# Reading a nanobody's interface with a resolvase/invertase-type recombinase domain protein

The most distinctive residue of this site is a glutamate on one of the target's strands, where it meets arginines from both CDR1 and CDR3 of the starting nanobody. The target is a resolvase/invertase-type recombinase catalytic domain-containing protein from Verrucomicrobiota, possibly just one domain of it.

Target sequence: MQAPNVIGYVRCSEAGDVIEQEGNEVDVLANVIVYFQQIAVLIGESFGLEHFHEAQIQGKSLTVVCIPLNNEVVGVILNSRARVNEIVTQMRVILNIS

Starting nanobody (VHH): QVQLQESGGGLVQPGGSLRLSCAASGDISSISRVGWYRQAPGHQRELVAVKRKDGITYYTESVKGRFTISRDNARKMVYLQMNSLKPEDTAVYYCNARNVSFSGDFLNFTDYWGQGTQVTVSS

Modelled complex:
Amino acid sequence: MQAPNVIGYVRCSEAGDVIEQEGNEVDVLANVIVYFQQIAVLIGESFGLEHFHEAQIQGKSLTVVCIPLNNEVVGVILNSRARVNEIVTQMRVILNIS
Amino acid sequence: QVQLQESGGGLVQPGGSLRLSCAASGDISSISRVGWYRQAPGHQRELVAVKRKDGITYYTESVKGRFTISRDNARKMVYLQMNSLKPEDTAVYYCNARNVSFSGDFLNFTDYWGQGTQVTVSS
């Protein structure tokens, strides 16, 4: 069996409280996701982007994605082989349904 | 398949207390989280409290220190103790259970909702 492309998921309040998590490496992401969002906001403002849609950090084996959601932030940990755009698009659909 | 049924709502004076109960039709111990939402007239449904399967809780800021979520896995019950109630707490309260899973390339949510119970706080 092949390893899944979505490895972990975390959803935090703006204050950093973990509302929901599932999967692997999620404690690591939960500890830093609010700072990741804050940096992404500062970068977006510096370049006049208004509201950033997502931010990604890609490494050799993993990709970490930060997605803002109203007064919350969502983090996703993906396998490096993942089709990031497809997964993020699907997640945006699911998050609005919930 | 899980069915949820809330009870315990009613009319209460400001400063009063209510305890909401949510009965589940099946085992909820392995579900990623259980929680309570509320919806006031003219407002979107908002998250109130969460209890994760690992036991950690979350509360929205406006209810911290006043509300307490708990669960009894043996009886398949979820509770919301609401103290120091305010008129702003008036809403229909919904019990929710959500399971989060991964299926190949995708993240999946399975949500179960109760039908709601009215809480009215009037001066």

Numbering runs sequentially along each chain and follows no antibody scheme. All structures and effects on binding here are computed, so treat them as plausible guesses rather than measurements.

That glutamate is target Glu20, and its binder partners are Arg33 and Arg98. The binder's CDR2 lies along target residues 17 to 21, while CDR3 reaches across the strand carrying target Tyr9 to the helix carrying Gln90, Met91 and Ile94.

## 1. Phe102Tyr

Binder Phe102, in CDR3, rests against target Val6, Ile7, Gly8, Tyr9, Glu22 and Gly23. The tyrosine mutant scores far below the starting design, and no reliable binding pose is predicted. The glycines probably let the ring sit close to the target's backbone, leaving little room for an added hydroxyl. Phenylalanine stays.

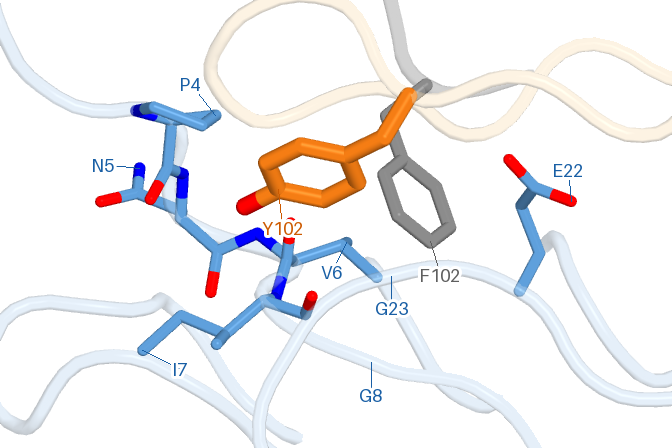
Phe102Tyr is laid onto the earlier pose, with the old side chain in gray, the new one in orange, and target residues including Val6, Gly8 and Gly23 in blue. Only one of the repeated predictions is pictured each time, with dashes for its possible hydrogen bonds; a bond that most other predictions lack is treated as absent in the text.

## 2. Asp54Glu and Arg98Leu

Binder Asp54, in CDR2, grazes target Gln21. Binder Arg98 forms a salt bridge with target Glu20 and a hydrogen bond with target Ser98, although it lies near the like charge of target Arg11. The pair scores far below the starting design and cannot be placed with confidence. Losing the salt bridge is a plausible cause, but the two substitutions are not separated.

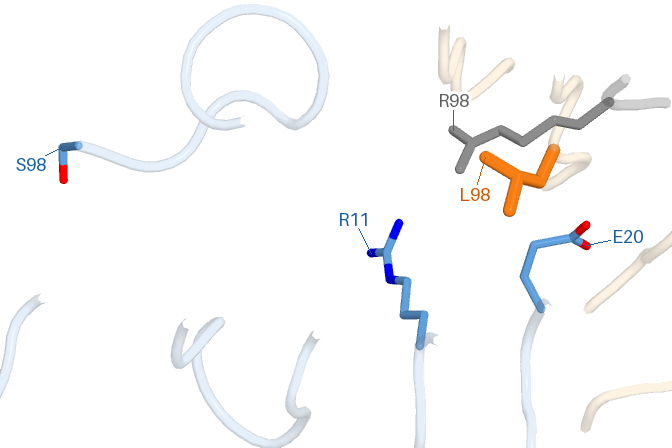
Arg98Leu is shown with target Arg11, Glu20 and Ser98.

## 3. Val50Ala

Binder Val50, in CDR2, makes only marginal contact with target Ile19. With alanine there, the mutant scores below the starting design, and its pose is uncertain. So light a contact hardly explains the drop, and valine may instead support the neighboring binder side chains.

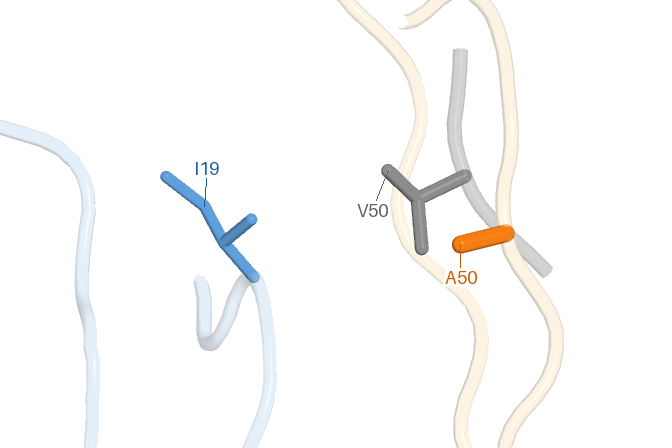
Val50Ala is shown beside target Ile19.

## 4. Arg98Asn

This substitution puts a short, neutral amide in place of the binder arginine that pairs with target Glu20. It scores below the starting design, with no dependable pose. Asparagine removes the possible repulsion from target Arg11, so the result suggests that arginine's reach and its attraction to Glu20 outweigh that cost.

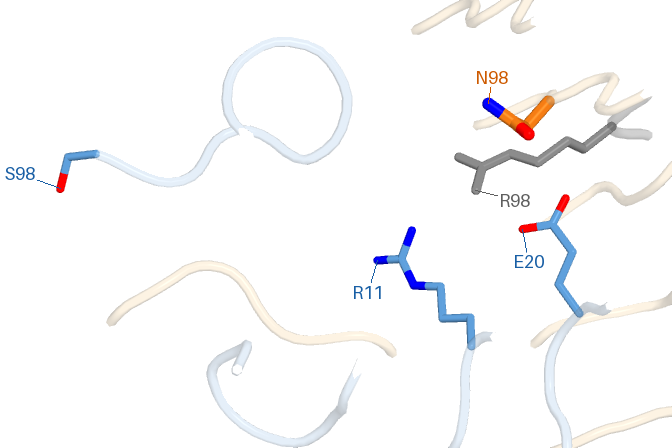
Arg98Asn appears with target Arg11, Glu20 and Ser98.

## 5. Val50Phe

Binder Val50, at the edge of contact with target Ile19, now becomes a large aromatic residue. The mutant scores far below the starting design and yields no convincing complex. The ring probably crowds its surroundings. Since alanine also loses ground, the position seems to suit something of about valine's size.

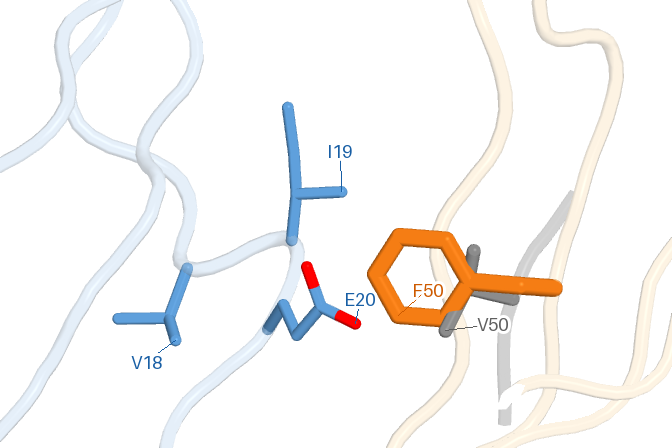
Val50Phe is shown with target Val18, Ile19 and Glu20.

## 6. Val100Ala and Asp111Ser

In the binder's CDR3, Val100 lies against target Glu20 and Glu22, and Asp111 just brushes target Ser98. Shrinking both gives a mutant that scores far below the starting design, which remains the best design so far. No pose is predicted with confidence. Lost valine packing is a reasonable suspect, though the aspartate could also help shape the loop.

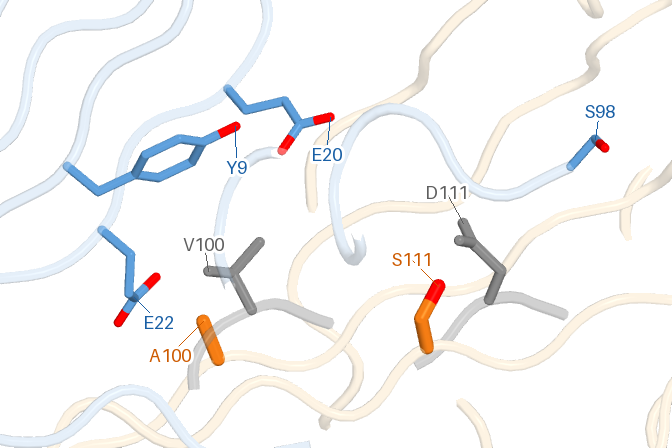
Val100Ala and Asp111Ser are shown with target Tyr9, Glu20, Glu22 and Ser98.

## 7. Tyr58Trp and Phe106Thr

Binder Tyr58, in CDR2, covers target Ser13, Asp17 and Ile19, while Phe106, in CDR3, leans on target Gln90. This mutant scores above the starting design, and both substitutions are carried forward.

Trp58 keeps contact with target Asp17 and Ile19, and Thr106 only skims target Val6 and Gln90. Elsewhere, binder Gly104 gains backbone-to-backbone hydrogen bonds with target Gln2 and Ala3, and binder Arg52 bonds to the backbone of target Val18. Binder Phe102 and Asp105 lose their packing against target Ile7 and Asn5, respectively. The smaller threonine may let CDR3 settle along the target's N-terminus, or the broad indole may cover Ile19 better, but neither substitution can be credited alone.

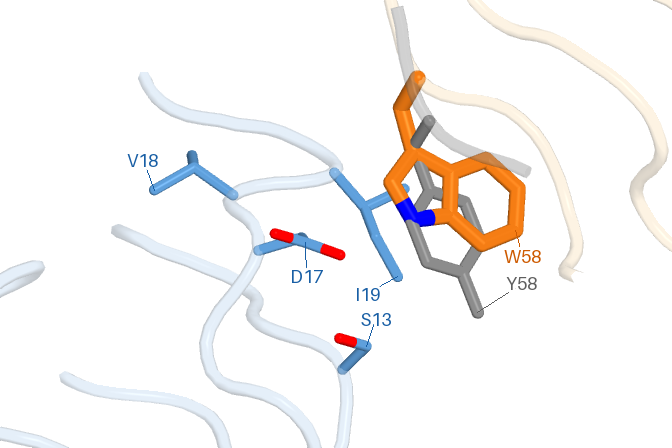
Tyr58Trp is shown with target Ser13, Asp17, Val18 and Ile19.

## 8. Ser103Asn

Binder Ser103, in CDR3, lightly touches target Met1, Gln2 and Pro4. The asparagine mutant scores far below the best design so far and has no trustworthy pose. Those faint contacts do not explain the result, though asparagine might favor a different turn in the loop.

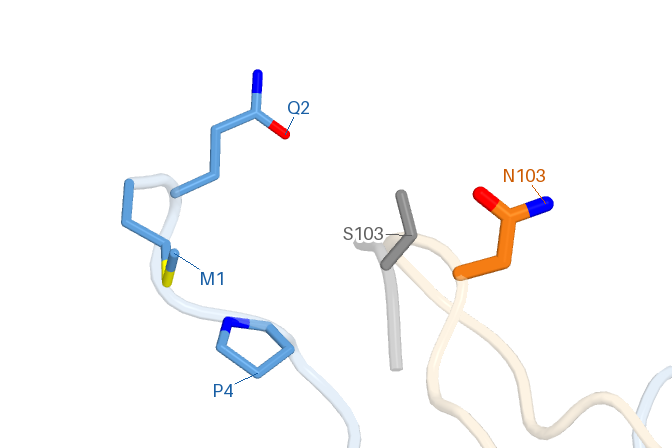
Ser103Asn is shown near target Met1, Gln2 and Pro4.

## 9. Gly104Ser and Leu107Asn

In CDR3, binder Gly104 pairs its backbone with those of target Gln2, Ala3 and Asn5, and binder Leu107 sits among target Val6, Tyr9 and Met91. Together the substitutions score below the best design so far.

Ser104 retains a backbone hydrogen bond only to Asn5, and Asn107 packs only against Val6. Binder Ser32 also loses its hydrogen bond to target Glu22, while binder Val100 and Phe102 come away from target Glu20 and Gly8, respectively. A polar amide probably suits the hydrophobic patch poorly, and serine may restrict a backbone shape that glycine allows. Either could account for the drop.

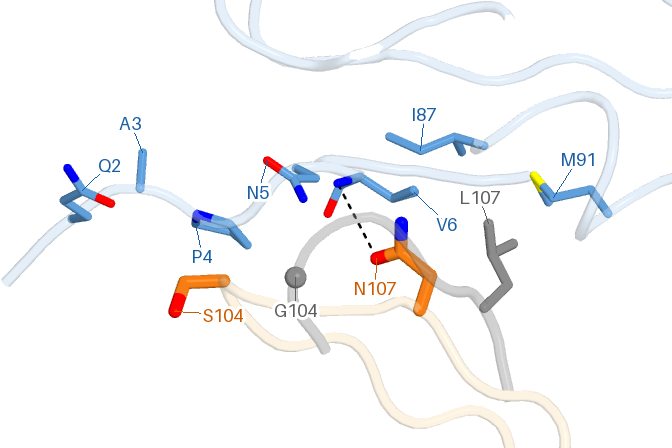
Gly104Ser and Leu107Asn are shown with target residues including Gln2, Ala3, Asn5, Val6 and Met91.

## 10. Leu107Ile

Binder Leu107, in contact with target Val6, Tyr9 and Met91, is exchanged for its beta-branched isomer. The mutant scores above the best design so far and takes its place. Ile107 keeps those contacts, reaches target Val76 and makes a backbone hydrogen bond to target Gln90. Because size and hydrophobicity hardly change, the gain probably comes from a better fit between the target's strands and helix.

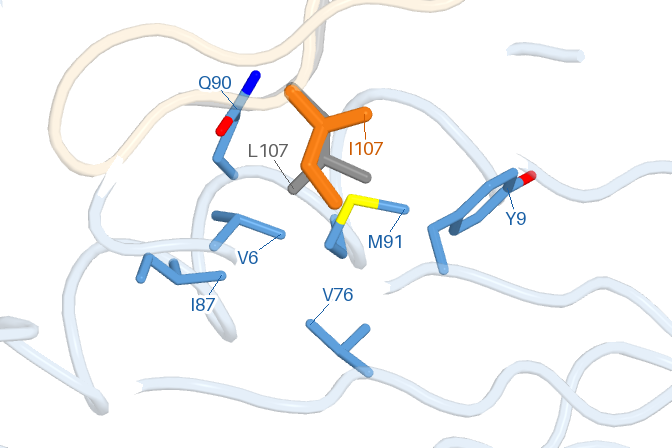
Leu107Ile is shown with target Val6, Tyr9, Val76, Ile87, Gln90 and Met91.

## 11. Asp54Val

Binder Asp54, with its glancing contact on target Gln21, becomes hydrophobic. The result scores below the best design so far. Val54 has no steady partner on the target, and binder Val100 loses contact with target Tyr9, although framework Lys64 gains a salt bridge to target Asp17. The contacts give no clear explanation, and aspartate may simply suit the CDR2 turn better.

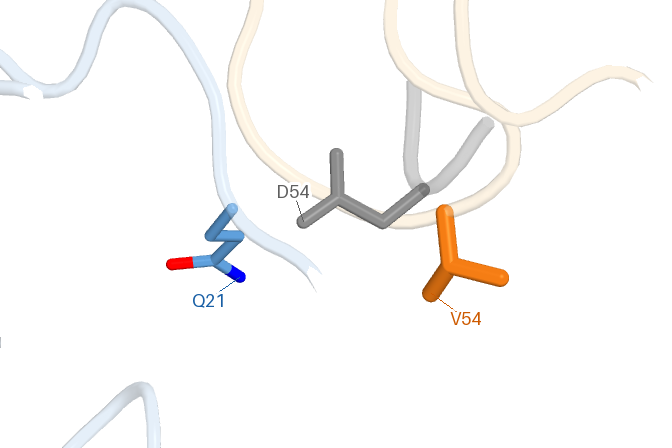
Asp54Val is shown beside target Gln21.

## 12. Ser103Tyr

Binder Ser103, which now rests against target Met1, is replaced by tyrosine. This mutant scores about level with the best design so far and is not kept. Tyr103 also lies on Met1, and the salt bridge from binder Lys64 to target Asp17 appears again. Since a large ring is tolerated, bulk alone is unlikely to explain the asparagine result.

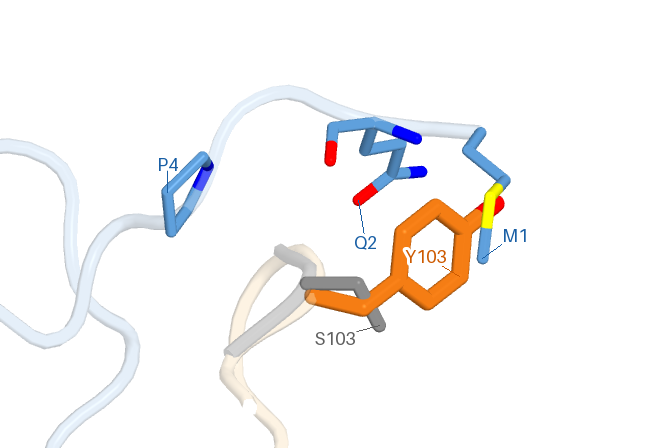
Ser103Tyr is shown near target Met1, Gln2 and Pro4.

## 13. Ser101Asp

Binder Ser101 lies in CDR3 and has no lasting contact with the target. The aspartate mutant scores about the same as the best design so far, so serine stays. Asp101 finds no partner either, presumably because this side chain points away from the interface.

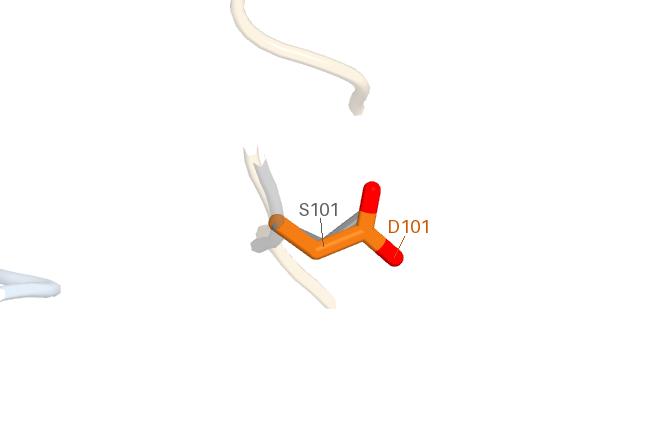
Ser101Asp is shown with no target residue close enough to be drawn.

## 14. Arg33Lys

Binder Arg33, in CDR1, lies against target Glu20 and forms a salt bridge with it. Lysine scores on a par with the best design so far and is not adopted. It preserves both the packing and the bridge, which suggests that either long, positive side chain can do this job.

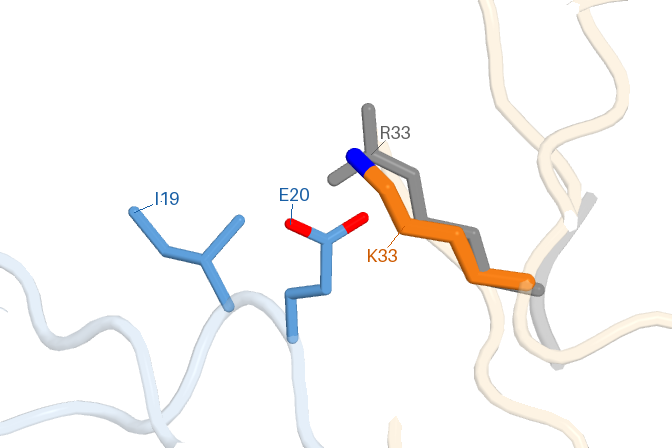
Arg33Lys is shown with target Ile19 and Glu20.

## 15. Arg52Asp

Binder Arg52, in CDR2, packs against target Val18 and Gln21 and hydrogen-bonds to the Val18 backbone. With the charge reversed, the mutant scores above the best design so far and is carried forward.

Asp52 itself only grazes Gln21, but binder Lys53 gains a salt bridge to target Glu22, and binder Lys64 gains one to target Asp17. Removing a bulky, positive neighbor may free Lys53 to reach its partner. The Lys64 bridge is a weaker explanation, because it also appears in mutants 11 and 12, which bring no improvement.

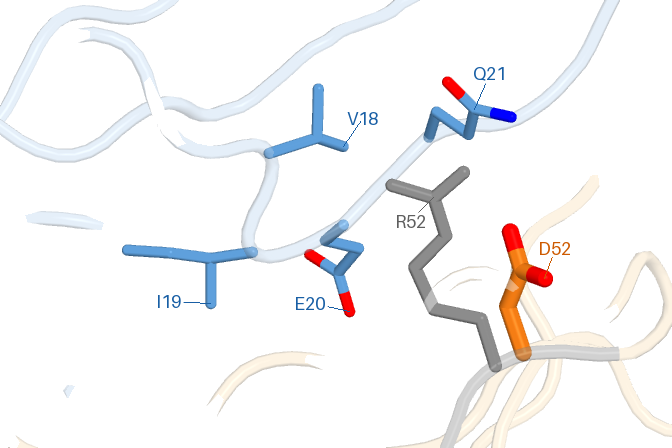
Arg52Asp is shown with target Val18, Ile19, Glu20 and Gln21.

## 16. Ser103Tyr with Asp52 in place

Tyrosine again replaces binder Ser103, which in this background brushes target Met1, Gln2 and Pro4. The mutant scores roughly even with the best design so far, and serine is retained. Tyr103 makes only faint contact with Gln2 and Pro4, so the ring appears to find no pocket to fill.

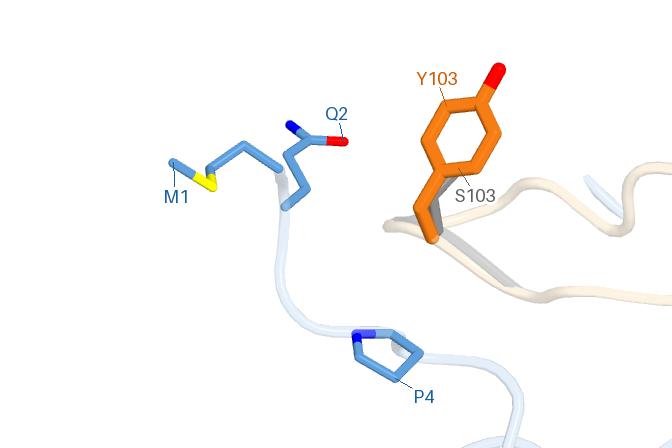
Ser103Tyr appears with target Met1, Gln2 and Pro4.

## 17. Phe102Asn and Ile107Met

Binder Phe102 contacts target Val6, Gly8, Tyr9, Glu22 and Gly23. Binder Ile107 contacts target Val6, Tyr9, Val76 and Met91, with a backbone hydrogen bond to Gln90. The double mutant scores far below the best design so far.

Asn102 is left with only Val6, which it touches and bonds to through the target's backbone. Met107 picks up target Glu22 but loses Val76 and the Gln90 bond. Hydrogen bonds from binder Ser32 to target Glu22, and from binder Gly104 to target Gln2 and Ala3, also disappear. Losing the ring plausibly unsettles the whole loop, though methionine may share the blame.

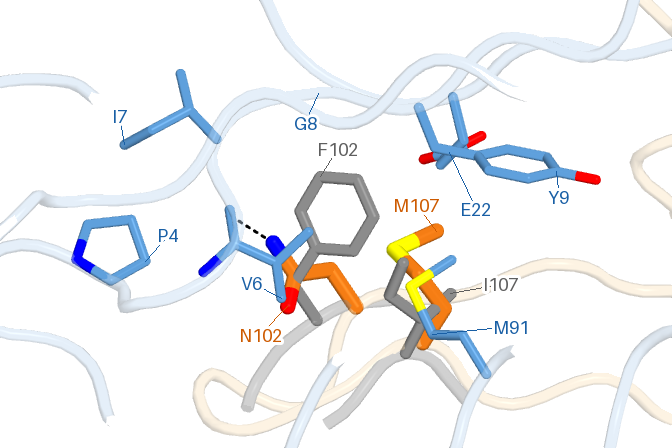
Phe102Asn and Ile107Met are shown with target residues including Val6, Gly8, Tyr9, Glu22 and Met91.

## The final design and what the target wants

The best design overall is mutant 15, which carries Arg52Asp, Tyr58Trp, Phe106Thr and Leu107Ile. It scores far above the starting design, and its interface is predicted with confidence.

Final sequence: QVQLQESGGGLVQPGGSLRLSCAASGDISSISRVGWYRQAPGHQRELVAVKDKDGITWYTESVKGRFTISRDNARKMVYLQMNSLKPEDTAVYYCNARNVSFSGDTINFTDYWGQGTQVTVSS

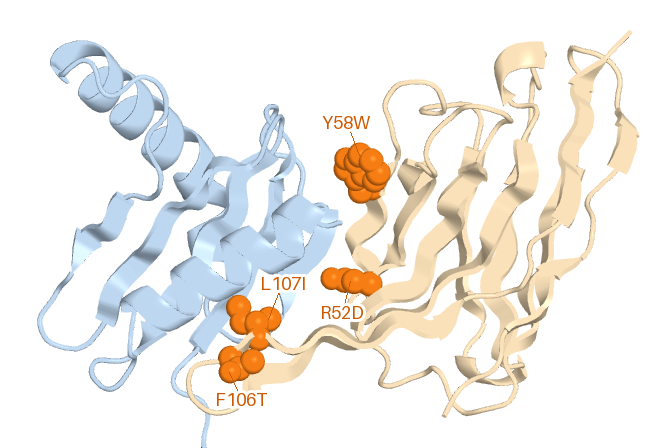
The final complex is shown with the target in pale blue, the binder in pale orange, and side chains that differ from the start as orange spheres.

The predictions favor a closely fitted, hydrophobic CDR3. That means phenylalanine at binder position 102 over target Gly8 and Gly23, and isoleucine at 107 against target Val6, Tyr9, Val76 and Met91. Binder Val100 adds packing, and Gly104 pairs with the target's N-terminal backbone, though neither is varied alone. Binder Phe109, on target Tyr9, Met91 and Ile94, and binder Asp105, bridging to target Arg83, are untested parts of the modelled interface.

Along the target's acidic stretch, the predictions favor long, positive side chains: arginine at binder 98 and arginine or lysine at 33 for target Glu20, with binder Lys53 meeting target Glu22. They also prefer aspartate to arginine at binder 52, and they favor Trp58 and Thr106 as a pair.

On the binder, the predictions argue against adding a hydroxyl at 102, removing the charge at 98, shrinking or enlarging Val50, and placing valine at 54 or asparagine at 103. Polar replacements at 102 and 107 also look unfavorable, although the asparagines there are seen only in double mutants.